This site on a toxin from an unclassified Bifidobacterium poses a mixed chemical problem. Lysines and arginines crowd it, but acidic and exposed nonpolar side chains lie among them, so a binder has to pair charges and cover greasy surface on the same face.

The target, possibly one domain of the toxin: MFARRNYGGAGEPPPDEGIMWYNIKLFPLNSAMKHGVSKEDMCHVARHPRVIMTLREEPRKELYLGFDTVGRPLEVIVDDMPPGKAIIHAMPMRKKYVPYLRGGQQ

The starting binder, a helical minibinder of 92 residues: MKKFSEMTPEEQAEVVKKLQREILSDIEDFKNDLEEFLEDAEAGEEGLEEELAAIIDTFNDDLKAPALRMYRDYVLGEEWAEEYEEFLEEFQ

The predicted pose of the binder on its target:
Amino acid sequence: MFARRNYGGAGEPPPDEGIMWYNIKLFPLNSAMKHGVSKEDMCHVARHPRVIMTLREEPRKELYLGFDTVGRPLEVIVDDMPPGKAIIHAMPMRKKYVPYLRGGQQ
Amino acid sequence: MKKFSEMTPEEQAEVVKKLQREILSDIEDFKNDLEEFLEDAEAGEEGLEEELAAIIDTFNDDLKAPALRMYRDYVLGEEWAEEYEEFLEEFQ
């Protein structure tokens, strides 16, 4: 029992529709770098997630699971912040989320 | 988004209710993470110190979002676009 947060559902992002998700403005917070993840890498995961899990619907908060630019697994928390989204937390993927890459994606 | 002082009392109350709900949701997530931590500790898991640190750090980061939205939307108001990136760089 290692995924106790109130997740709205595990799933993969929509199929790549070209430039639509590239148009989402990302606001990576300086404080999100405290675990050694650069803004470039956290933004990379936010643009190319393997799994997105909804943590809260209103305001929207999501957990993004993916790989950084050199293939390291990261977890990234993204919070709705119109007109874009804030990256509020990023760290090396915790062991409890690794199974989601196998079971919730594909 | 109008500044807080430019809102009717009903609008002000709704802003506060939304903030309260968001904070309570983050507290519930933190509580659930701590319950999982307790189960891991009772099972004799390794790496408990790192797990607890991650739970605490995640909660601290979670709380930044309601603070940012409140400041942006109701202190800065419609002028936030010019100051928002500077604010994010200083909000650490």

All the structures and binding outcomes here come from computational prediction, not experiment. Each design is built on the best one so far, the baseline, and compared with it.

## Design 1: positions 62 and 72

With D to S at position 62 and R to K at position 72, the binder's hold on the target is predicted to tighten. Both sit in helix 2. Serine replaces a salt bridge to target K61 with a hydrogen bond, while lysine, like arginine, lies against target M81 and hydrogen-bonds to the backbone of P82. Helix 1 also picks up target R4 and R5, though the cause of the gain is unclear. Both mutations enter the baseline.

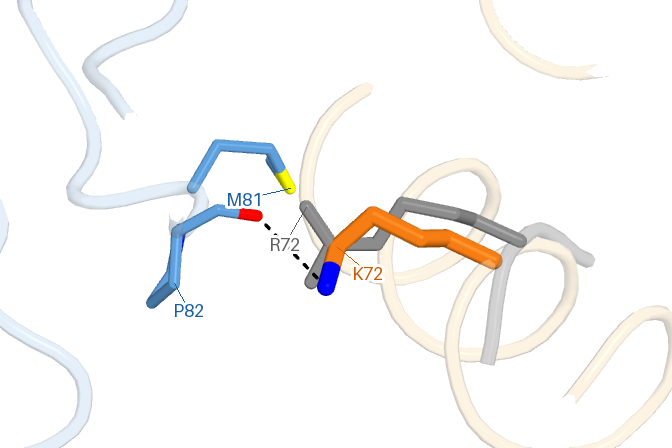
R to K at position 72 beside target M81 and P82, with the old side chain gray, the new one orange and target residues blue. These views use one predicted model apiece and draw its polar contacts as dashes; some don't hold up in repeat predictions, and the text doesn't count them.

## Design 2: positions 40, 84 and 89

Following D to E at position 40, Y to E at 84 and E to W at 89, the binder is predicted to bind less tightly. The tryptophan in helix 4 covers target F27, L29 and M81. However, loop position 84 gives up F27, and position 40 loses its salt bridge to target R4. The new packing apparently fails to repay the losses.

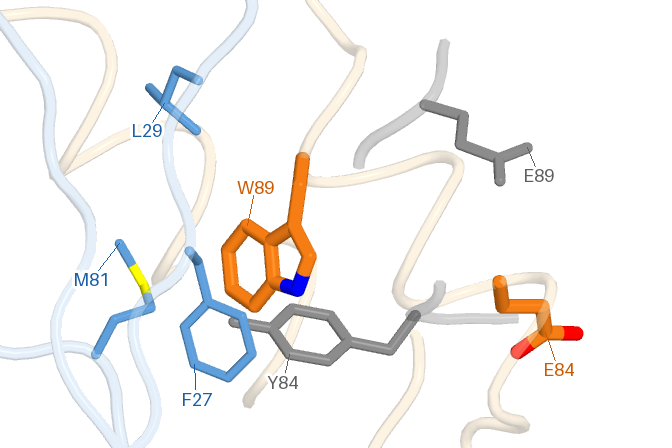
E to W at position 89 and Y to E at 84, with target F27, L29 and M81.

## Design 3: positions 29, 40 and 92

The variant with D to W at position 29, D to Y at 40 and Q to T at 92 is predicted to bind worse. Helix 1 forfeits salt bridges to target K61 and R4, although the tryptophan finds L55. At the binder's tail, the shorter threonine only grazes target N30 and S31, where glutamine rested on L29 and N30.

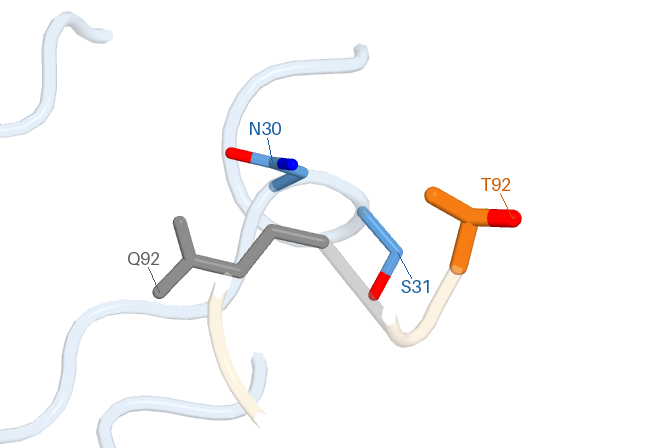
Q to T at position 92, with target N30 and S31.

## Design 4: positions 36, 54 and 88

With E to A at position 36, A to F at 54 and L to K at 88, the predicted hold loosens sharply, and no reliable complex emerges. In the baseline, binder E36 pairs with target R4, R5 and K96, A54 fits against M91 and R94, and L88 covers F27. Lost charge pairing, crowding and lost nonpolar cover are all plausible causes.

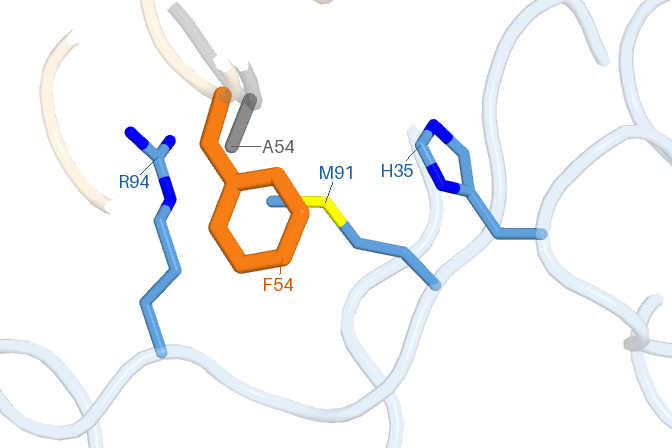
A to F at position 54, with target H35, M91 and R94.

## Design 5: positions 66, 87 and 91

Following P to I at position 66, F to D at 87 and F to L at 91, the binder is expected to bind more tightly. None of these positions holds the target steadily, and the isoleucine merely brushes target R56. Removing a proline may regularize helix 2, whose D57 gains a hydrogen bond to target H89, but that is an inference. All three mutations are kept.

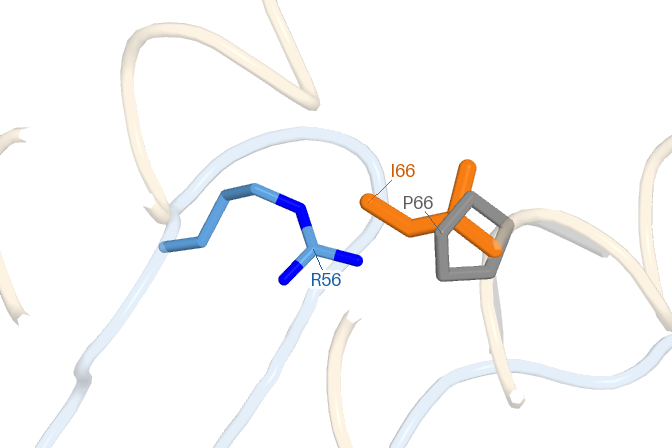
P to I at position 66, with target R56.

## Design 6: positions 57, 58 and 70

The variant with D to E at position 57, T to I at 58 and M to N at 70 is predicted to bind better. Isoleucine extends the contact with target I77 to H89, plausibly suiting this strand surface better than polar threonine. Glutamate keeps the hydrogen bond to target H35 but loses H89 and the salt bridge to K34. Position 70 stays off the target. The three mutations carry forward together.

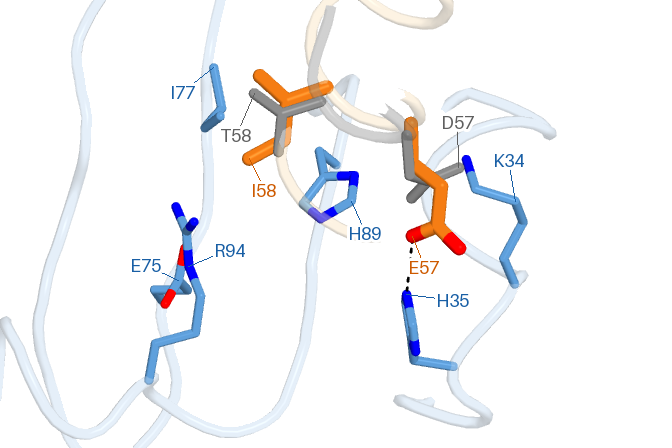
D to E at position 57 and T to I at 58, with target K34, H35, I77 and H89.

## Design 7: positions 85, 89 and 92

With E to L at position 85, E to S at 89 and Q to N at 92, the modelled hold is essentially unchanged. Leucine adds target M81 to the F27 contact, and position 89 makes a backbone hydrogen bond with target K39. Meanwhile binder L88 leaves F27 and position 92 lets go of L29 and N30. The exchanges seem to cancel, and the baseline stands.

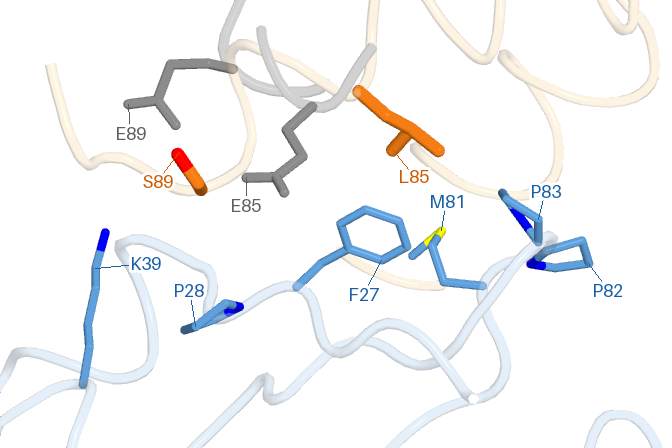
E to L at position 85 and E to S at 89, with target F27, K39 and M81.

## Design 8: positions 57, 68 and 72

Following E to M at position 57, L to R at 68 and K to L at 72, the binder is predicted to bind far less tightly. Methionine cannot keep the hydrogen bond to target H35. Arginine retains target L29 but loses M81, and leucine at 72 reaches neither M81 nor P82. Helix 2 thus uncovers much of a nonpolar patch.

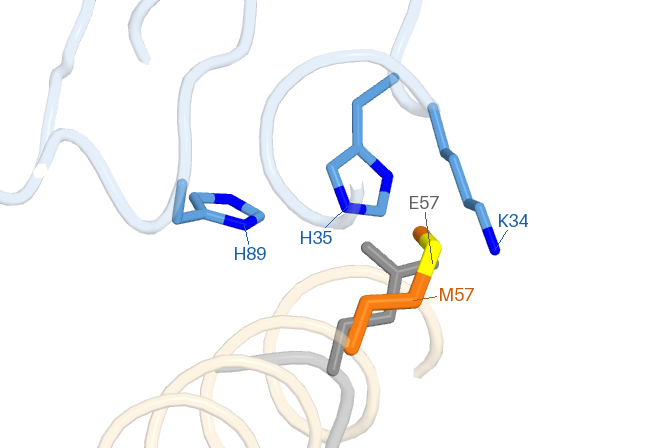
E to M at position 57, with target K34, H35 and H89.

## Design 9: positions 25, 29 and 68

The variant with S to D at position 25, D to W at 29 and L to R at 68 is predicted to bind much worse. In helix 1, aspartate still lies against target R56 and tryptophan settles on L55. Arginine scarcely meets target L29, and both it and binder K72 lose M81. Its presence in design 8 too makes it the likeliest cause.

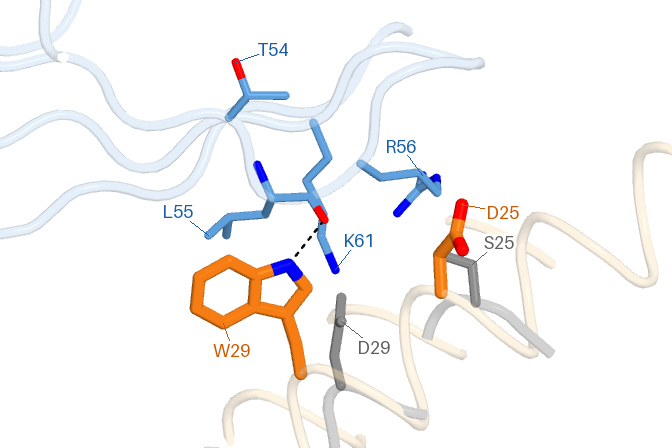
D to W at position 29 and S to D at 25, with target L55, R56 and K61.

## Design 10: positions 61, 69 and 81

With D to L at position 61, R to H at 69 and A to P at 81, the computed hold weakens greatly, leaving no trustworthy pose. Binder D61 normally pairs with target K34 and hydrogen-bonds to H89, while binder R69 reaches target D79 and the D80 backbone. Leucine has no polar group, histidine has less reach and little charge, and proline may disturb helix 3.

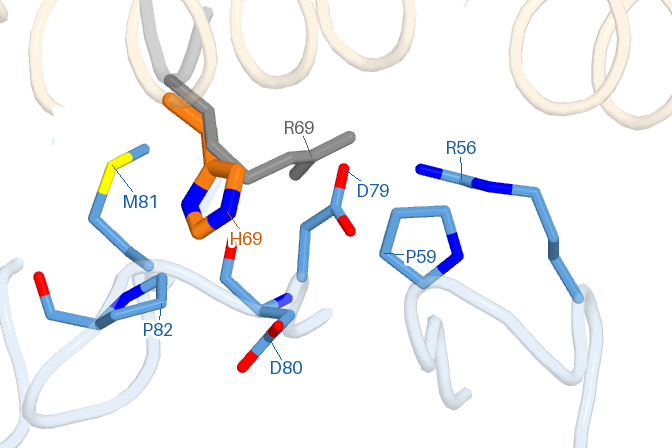
R to H at position 69, laid onto the baseline pose, with target R56, D79, D80 and M81.

## Design 11: positions 25, 65 and 89

Following S to Q at position 25, A to R at 65 and E to D at 89, the binder is expected to bind less tightly. Glutamine stays on target R56, and position 89 loses its faint contacts. Where alanine met target I88, arginine spreads further and pairs with D79. But the pose shifts, and helix 1 loses salt bridges to target K61 and K96, despite gaining one to R56. The bulk at 65 may displace the binder.

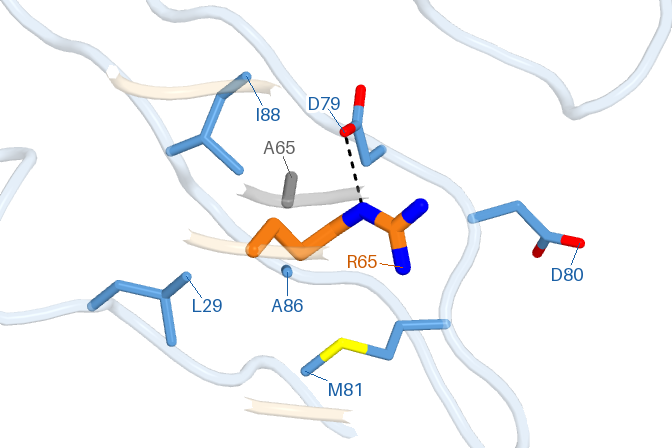
A to R at position 65, with target L29, D79, M81 and I88.

## Design 12: positions 51, 61 and 85

The variant with E to Q at position 51, D to H at 61 and E to F at 85 is predicted to bind far worse, with no dependable placement. It removes the acids that pair with target R94 and K96 (position 51) and K34 (position 61), and puts a bulky ring where glutamate met F27. As in design 10, losing binder D61 is a suspect.

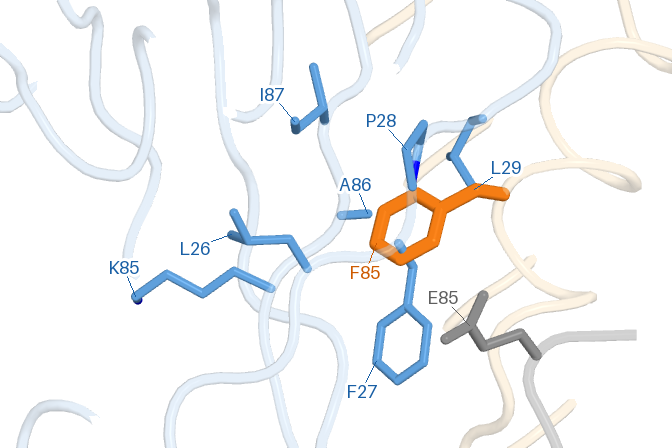
E to F at position 85, laid onto the baseline pose, with target F27, P28 and L29.

## Design 13: positions 54, 66 and 68

With A to K at position 54, I to M at 66 and L to D at 68, the predicted hold slackens greatly and the binder shifts. Lysine keeps target M91 but loses R94, perhaps through repulsion, and methionine makes no lasting contact. Aspartate abandons target L29 and M81, as one might expect of a short, charged group facing nonpolar surface.

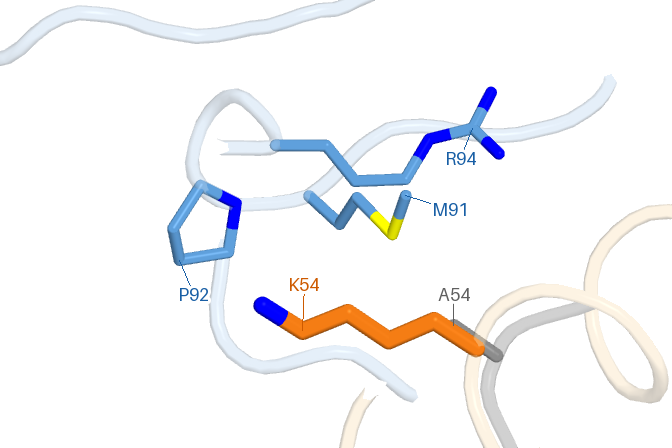
A to K at position 54, with target M91, P92 and R94.

## Design 14: positions 25, 29 and 68

Following S to R at position 25, D to N at 29 and L to S at 68, the binder is predicted to bind less tightly. Both new helix 1 residues hydrogen-bond to the backbone of target L55. Serine, however, only skims target M81, and helix 4 slips off F27. Charged or simply polar, these replacements for binder L68 all cover the patch less well.

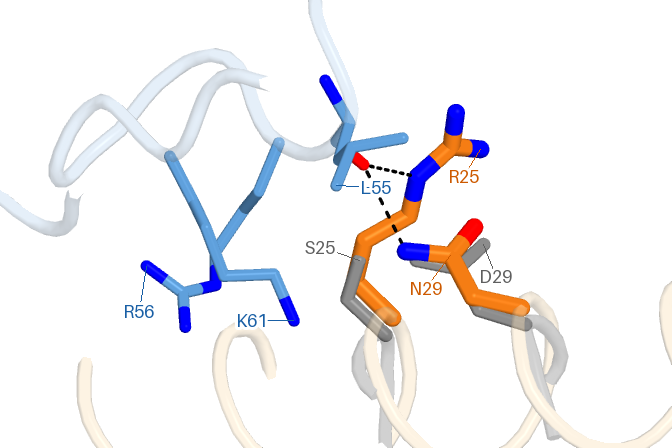
S to R at position 25 and D to N at 29, with target L55, R56 and K61.

## Design 15: positions 45, 51 and 89

The variant with E to R at position 45, E to F at 51 and E to R at 89 is predicted to bind much worse, without a credible pose. Position 51 loses its salt bridges to target R94 and K96, and the arginines replace acids near target K95 and K39. So large a swing toward positive charge probably repels this basic surface.

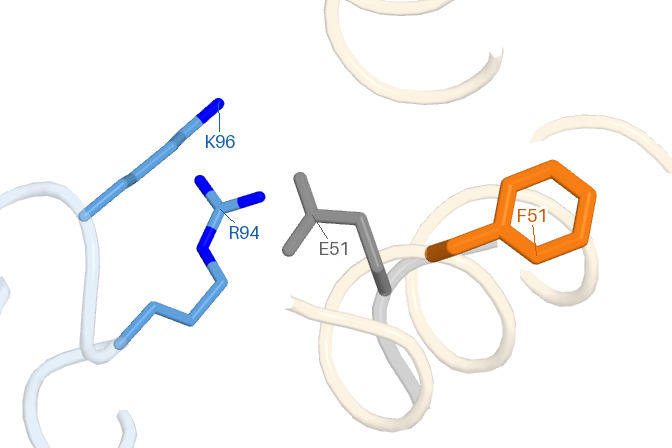
E to F at position 51, laid onto the baseline pose, with target R94 and K96.

## Design 16: positions 58 and 82

With I to M at position 58 and E to N at 82, the modelled hold loosens. Methionine meets the same target I77 and H89, and position 82 in helix 3 stays clear of the target, so the contacts offer no explanation. The stiffer, branched isoleucine may fit better, or the lost negative charge may matter.

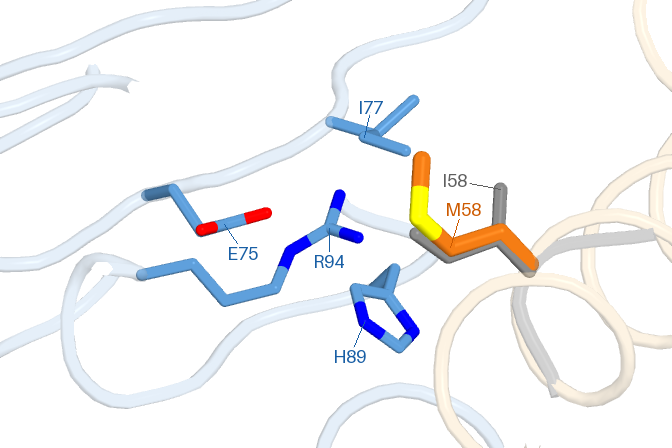
I to M at position 58, with target E75, I77, H89 and R94.

## Design 17: positions 66, 82 and 85

Following I to W at position 66, E to D at 82 and E to Q at 85, the binder is expected to bind less tightly. Tryptophan loses the light touch on target R56, position 82 remains unengaged, and glutamine leaves F27. Binder R69 and K72 also lose target P82 and M81 respectively, suggesting a less well seated helix 2.

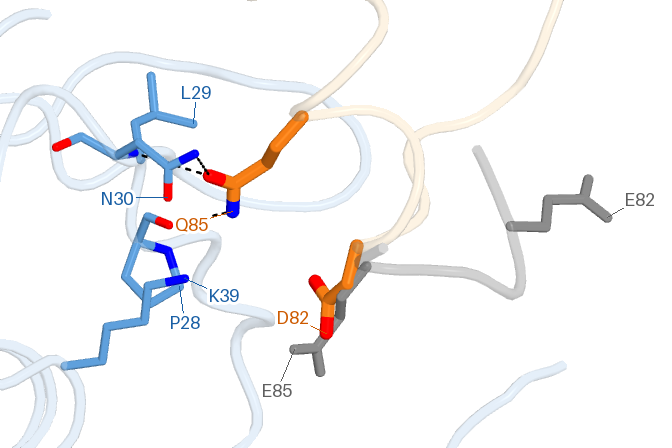
E to Q at position 85 and E to D at 82, with target P28, L29, N30 and K39.

## What this target wants

The best overall is design 6, which carries the mutations of designs 1, 5 and 6. It has a confidently modelled interface and is predicted to bind far better than the start.

Its sequence: MKKFSEMTPEEQAEVVKKLQREILSDIEDFKNDLEEFLEDAEAGEEGLEEELAAIIEIFNDSLKAIALRNYKDYVLGEEWAEEYEEDLEELQ

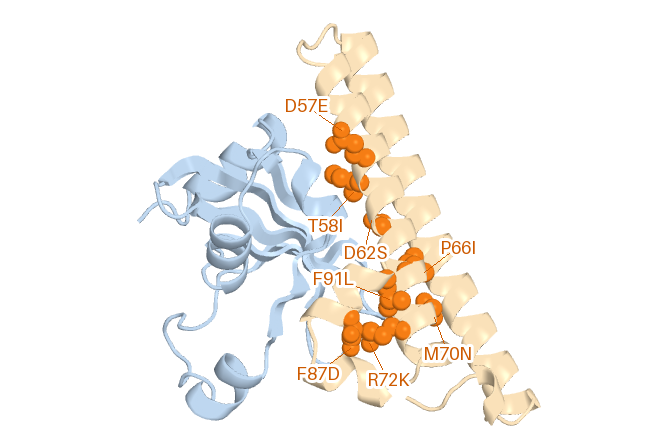
The final complex, with the target pale blue, the binder pale orange and side chains that differ from the start as orange spheres.

Since mutations always came in groups, individual preferences are inferences. The predictions favor a binder anchored by helix 2, with leucine at 68 over target L29 and M81, isoleucine at 58 on I77 and H89, and small residues at 54 and 65. Long basic side chains suit positions 69 and 72, reaching target D79 and the P82 backbone respectively, and serine at 62 suffices for target K61.

Around this core, they favor acids facing the target's bases: binder D61 for K34, E51 for R94 and K96, E36 for K96, and E22 and D26 for R56. Binder E57 hydrogen-bonds to target H35, while E85 and L88 cover F27.

They disfavor polar or charged residues at 68, bulk at 54 or 65, removing the acids at 51 and 61, and adding positive charge near the target's lysines. New contacts elsewhere do not appear to make up for disturbing helix 2.